# Designing a minibinder for an addiction module antidote protein

The target is an addiction module antidote protein from Armatimonas sp.

Target sequence: MLKDFRASFAPLLSDPEFQREFLAALYEEKGAEGIFEGLREIATATKKMPEIAESAGVARTSLYRSLSLGGNPNFKTVRAALNTLGMDFAIVPKKAA

Starting binder: MSEEEERRLKRLRNRIAILLIITPPEIYADVMGDERVSRRISEKMEVPEEVKENPEKHQELLGKIELEAIEELPEEDLRIFLEVLERKRRR

A model of the two together, with the target as the first chain:
Amino acid sequence: MLKDFRASFAPLLSDPEFQREFLAALYEEKGAEGIFEGLREIATATKKMPEIAESAGVARTSLYRSLSLGGNPNFKTVRAALNTLGMDFAIVPKKAA
Amino acid sequence: MSEEEERRLKRLRNRIAILLIITPPEIYADVMGDERVSRRISEKMEVPEEVKENPEKHQELLGKIELEAIEELPEEDLRIFLEVLERKRRR
């Protein structure tokens, strides 16, 4: 049922506010794996996988695999993906208990 | 419509769309089988009979219909949809 939903939702994944909310929701649910999945989905929908790969200095197929289930992209790759999409990390205090 | 109302509605629609994207297929089927959800969607949305009879052939169009429902349904129906989505996902 949902296997083609990405094509239908592509316009939403191009909206920067939606992108931030989407990554936040995936992070809350899945942690780091959620960020990798979310970046892959956004990059695919916005057709920015080649631009991210160039920025990260890796082949496009390697980037896609690293952001897929079981992948482990290095921190610089994750940051390059975020930067290409107009986002970056911020260091915040961890909430106690 | 005020600017505040537009922002509130956009955030509601975004939340629903995000949950639809990340919700596992079995939970999604449970949500769409909920009586309140299914009634309100079928009363408000036109789903062509060919699409109903051959959904596997029209998966992209089905997705567009769902996206359009998020954009076209009144706020009351969207809040019911969200309530059911959130409840079913927490199980």

Every structure and binding outcome here is computed; nothing is measured.

## Variant 1

What do the binder mutations K to L at position 10 and I to V at position 21 do?

Result: The variant is a far poorer predicted binder, with no reliable placement. Both mutations lie in helix 1. Leucine cannot keep K10's salt bridges to target D15 and E17, and valine offers less surface to target F5, F9, F18 and F22.

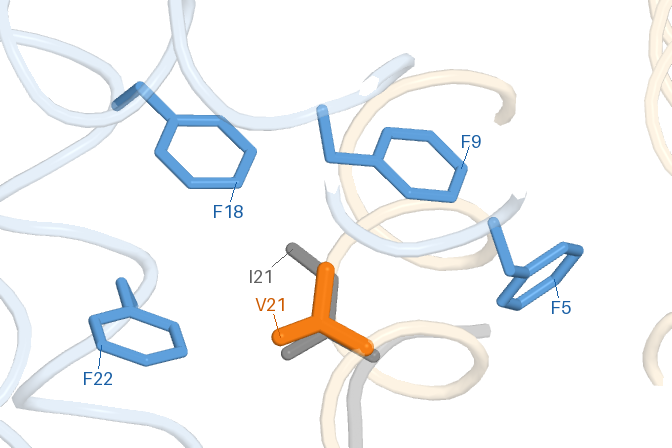
I to V at position 21 beside target F5, F9, F18 and F22, with the old side chain gray, the new orange and the target blue. Dashes in these pictures mark polar contacts in a single prediction; the description keeps to bonds found in a majority of the models.

## Variant 2

What about N to A at position 14 with I to F at position 18?

Result: This is a far poorer predicted binder, and its position is uncertain. Alanine cannot make N14's hydrogen bond to target E21, while phenylalanine adds bulk where I18 meets target F18, E21 and F22.

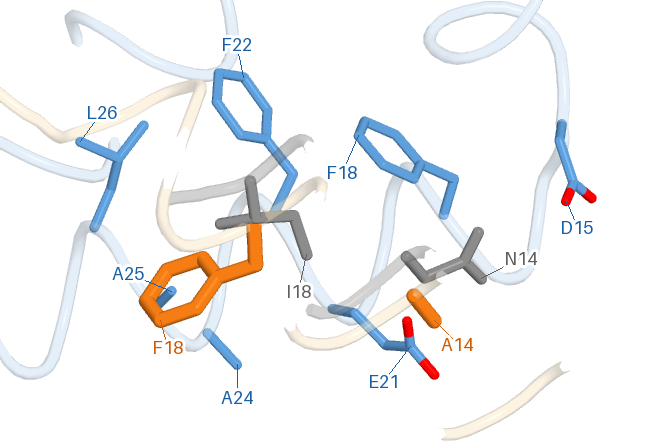
The mutations at positions 14 and 18 near target F18, E21 and F22.

## Variant 3

How does Y to L at position 28 fare with I to K at position 70?

Result: They give a far poorer predicted binder that docks unreliably. Y28, in helix 2, rests against target M1 and L2. I70 has no lasting target contact, but a charge there might disturb the binder's fold.

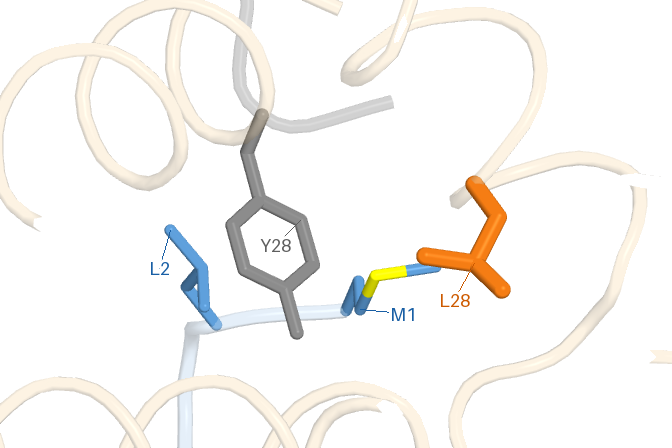
Y to L at position 28 near target M1 and L2.

## Variant 4

What follows from I to N at position 18 and Q to K at position 59?

Result: The outcome is a far poorer predicted binder, without a dependable pose. Polar asparagine probably suits target F18 and F22 less than isoleucine does. Q59, in helix 5, only grazes target K3 and D4.

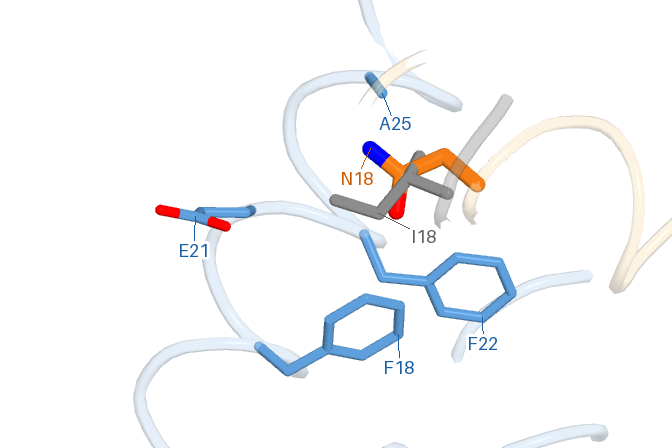
I to N at position 18 near target F18, E21, F22 and A25.

## Variant 5

What happens with K to H at position 10 and A to F at position 17?

Result: The variant is a poorer predicted binder. Histidine loses both of K10's salt bridges. Binder F17 keeps alanine's contact with target F9 but trades target F18 for L12.

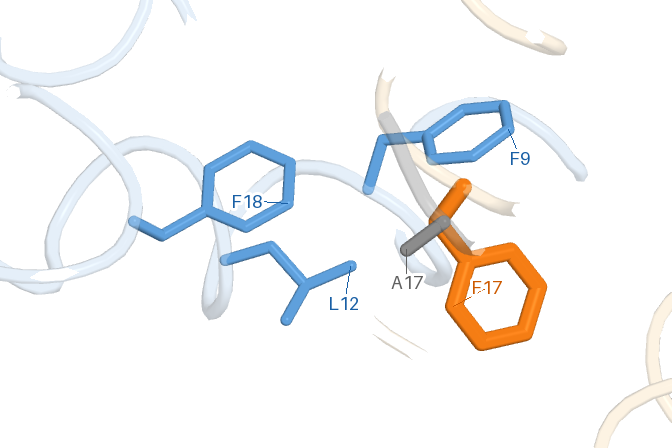
A to F at position 17 near target F9, L12 and F18.

## Variant 6

And A to G at position 17 with Y to F at position 28?

Result: This pair makes a far poorer predicted binder. Glycine, which tends to loosen helices, only brushes target F9 and F18. Binder F28 loses tyrosine's hold on target M1 and L2.

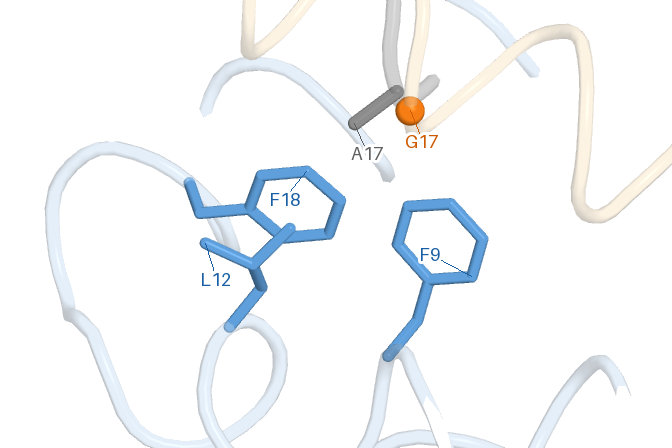
A to G at position 17 near target F9, L12 and F18.

## Variant 7

How do I to L at position 18 and I to V at position 22 compare with the working design?

Result: The variant is a far poorer predicted binder, with no trustworthy pose. Both side chains stay hydrophobic, so shape may matter: leucine branches differently beside target F18 and F22, and valine has less reach toward target L26.

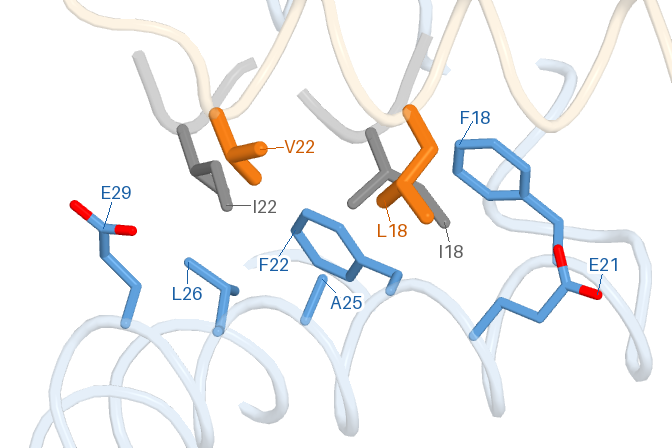
The mutations at positions 18 and 22 near target F18, F22 and L26.

## Variant 8

What do I to F at position 18 and G to I at position 63 bring?

Result: A poorer predicted binder emerges. Binder F18 adds target A25, I63 meets target L2 and F5, and I21 gains target L13 and E41. However, K10 loses its salt bridge to target D15, which may outweigh the extra packing.

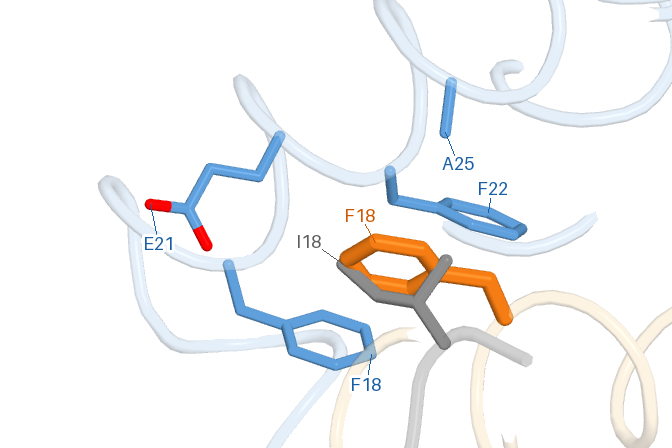
I to F at position 18 near target F18, E21, F22 and A25.

## Variant 9

What about I to E at position 18 with K to H at position 64?

Result: This is a poorer predicted binder. Glutamate keeps isoleucine's neighbors but sits close to target E21, probably repelling it. H64 gains a hydrogen bond to target S8, while K10 again loses target D15.

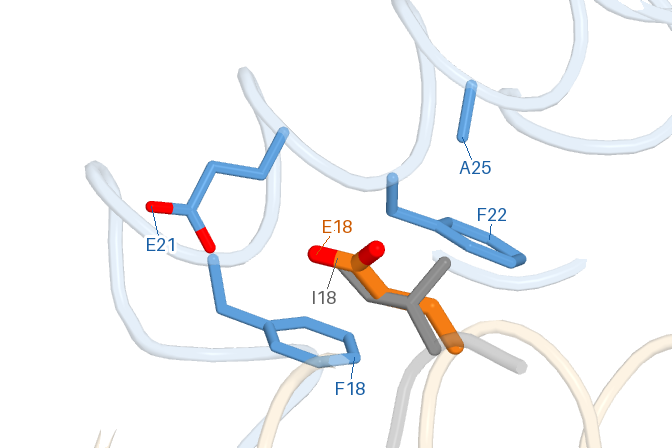
I to E at position 18 near target F18, E21, F22 and A25.

## Variant 10

How does K to M at position 10 fare with L to G at position 67?

Result: Together they yield a far poorer predicted binder. Uncharged methionine forms no salt bridges, and glycine gives up most of the packing that L67, in helix 5, makes against target S8 and F9.

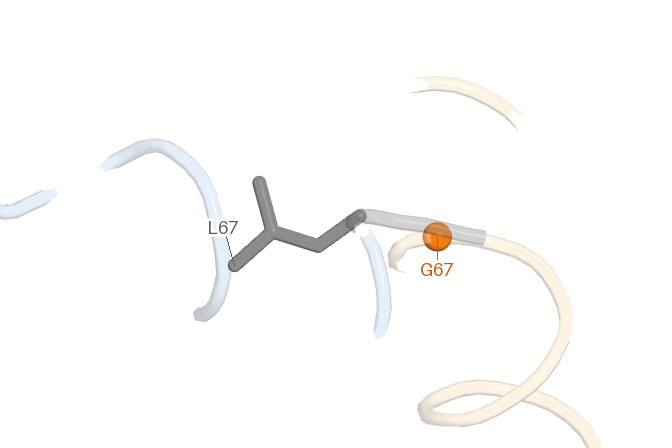
L to G at position 67, with no target residue close enough to show.

## Variant 11

What comes of R to Y at position 11 and K to Q at position 64?

Result: The variant is a poorer predicted binder. Position 11 remains peripheral, and Q64 gains a backbone hydrogen bond with target S8. The contacts do not explain the decline.

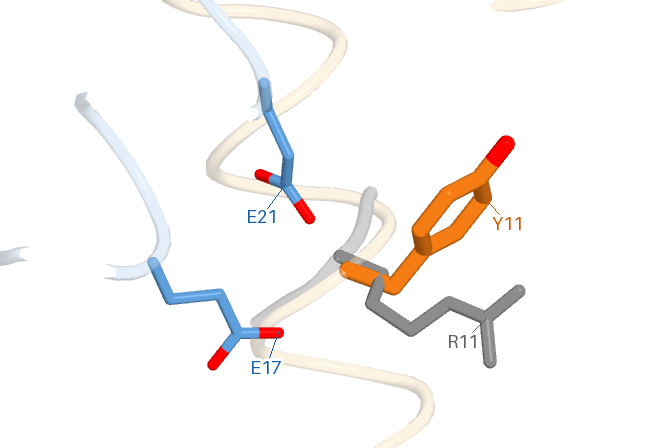
R to Y at position 11 near target E17 and E21.

## Variant 12

And K to R at position 10 with E to S at position 60?

Result: This too is a poorer predicted binder. The pose moves, and arginine loses lysine's salt bridges, suggesting that positive charge alone is not enough. S60 only skims target D4.

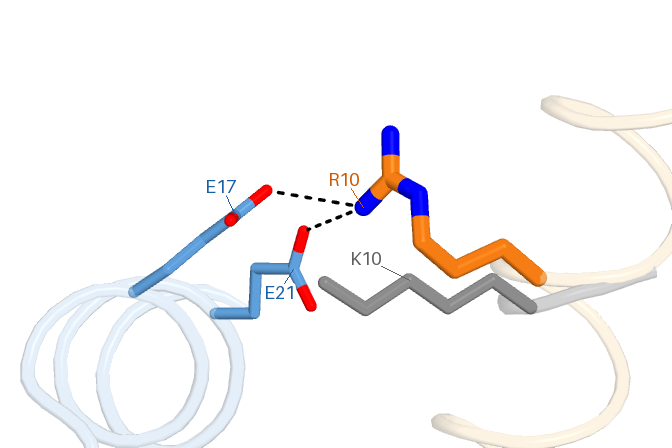
K to R at position 10 near target E17 and E21.

## Variant 13

What do A to N at position 17 and I to F at position 18 do?

Result: They produce a poorer predicted binder. In a shifted pose, binder N17 adds target L12 and binder F18 adds target A25. As in variant 8, broader packing accompanies the loss of K10's bridge to target D15.

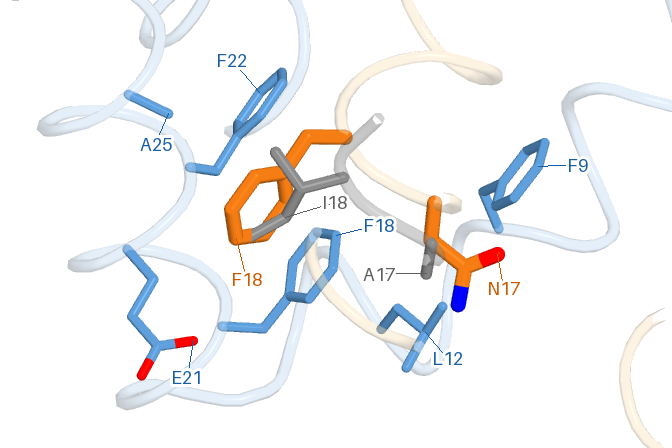
The mutations at positions 17 and 18 near target F9, L12, F18 and F22.

## Variant 14

What follows from K to L at position 10 and Q to M at position 59?

Result: The variant is a far poorer predicted binder and cannot be placed reliably. Since Q59 hardly meets the target, losing K10's salt bridges is the likelier cause.

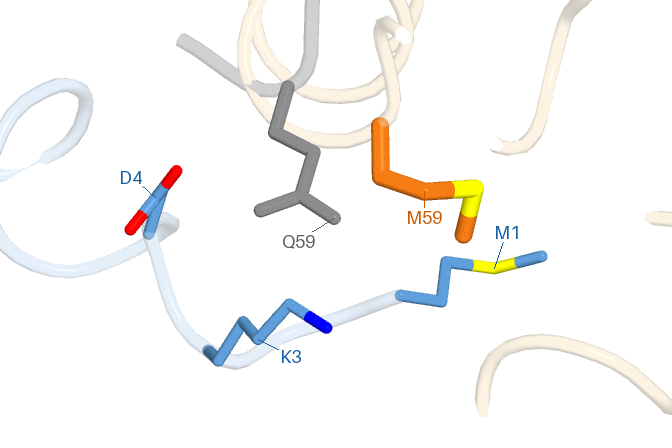
Q to M at position 59 near target M1, K3 and D4.

## Variant 15

How about R to L at position 11 with Q to E at position 59?

Result: A poorer predicted binder results. L11 stays marginal, E59 loses glutamine's faint contacts, and binder R7 gains a salt bridge to target E17. These small changes offer no clear explanation.

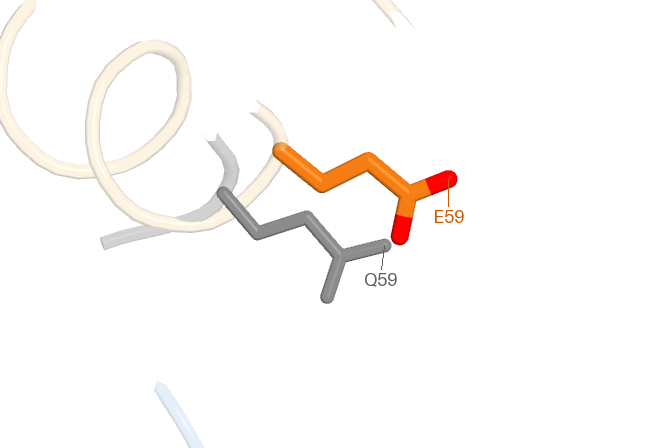
Q to E at position 59, with no target residue close enough to show.

## Variant 16

What happens with I to Y at position 21 and I to L at position 22?

Result: The variant is a far better predicted binder and becomes the working design. The pose shifts. Y21 keeps target F5, F9 and F22, leaves F18, reaches L26, E37 and E41, and hydrogen bonds to E37. Binder L22 keeps target L26 and adds E29. Tyrosine plausibly suits a hydrophobic patch with an acidic rim, though neither mutation is tested alone.

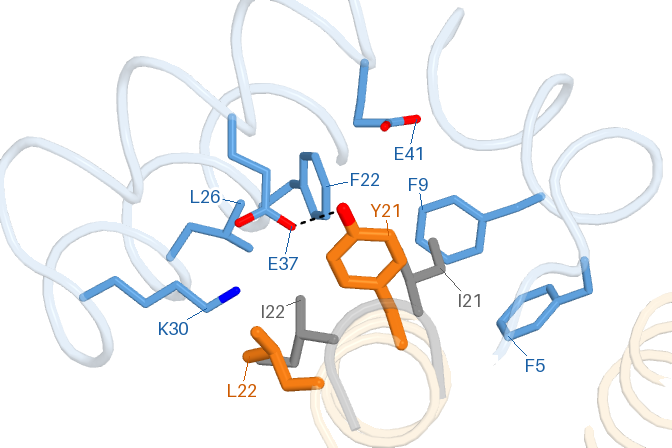
The mutations at positions 21 and 22 near target F5, F9, F22, L26, E29 and E37.

## Variant 17

What do V to I at position 37 and E to D at position 60 do?

Result: Against the new working design, this is a poorer predicted binder. Binder position 37, in helix 3, stays off the interface. D60 now leans against target D4, and the like-charge clash seen with glutamate persists.

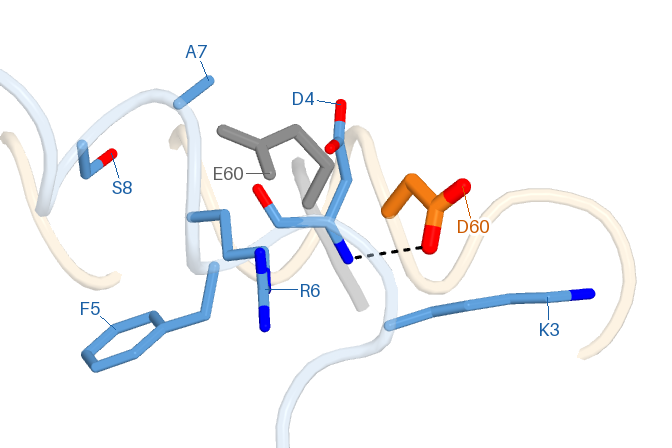
E to D at position 60 near target K3, D4 and F5.

## Variant 18

What about M to Q at position 45 with E to D at position 60?

Result: This is a better predicted binder, and both mutations are kept. Position 45, in a loop, has no lasting target contact before or after. D60 remains near target D4's charge, but now nestles against target L2, K3 and D4 and hydrogen bonds to the backbone of K3, D4 and F5, probably capping that helix. Binder P25 also gains target L2. Given variant 17, aspartate alone cannot take the credit.

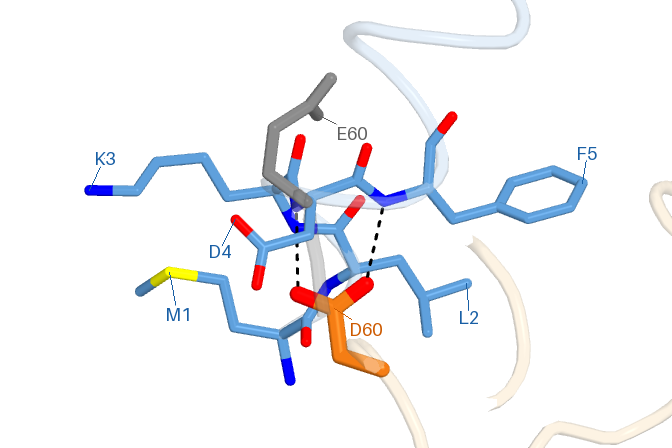
E to D at position 60 near target L2, K3, D4 and F5.

## What the predictions favor

Variant 18 is the best overall, a far better predicted binder than the start, with a confidently modelled interface. It carries Y21, L22, Q45 and D60.

Final binder: MSEEEERRLKRLRNRIAILLYLTPPEIYADVMGDERVSRRISEKQEVPEEVKENPEKHQDLLGKIELEAIEELPEEDLRIFLEVLERKRRR

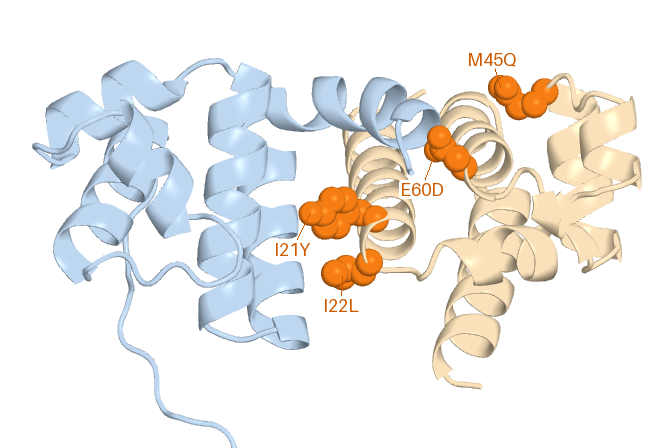
The final complex, with the target pale blue, the binder pale orange and the mutated side chains as orange spheres.

The predictions favor hydrophobic cover for target F5, F9, F18, F22 and L26: small A17, branched I18, aromatic Y21, and leucines at binder positions 20, 22 and 67. Around that core, they favor polar partners for the target's acids: K10 for D15 and E17, N14 for E21, Y21's hydroxyl for E37, and R89 for E29. Binder D60 appears useful when it reaches the target backbone at K3 to F5.

Because mutations come in pairs, individual blame is uncertain. Still, the predictions argue against replacing K10, A17 or I18, putting glycine at packing positions, placing an acid beside target E21, or gaining bulk at the cost of the salt bridge to target D15.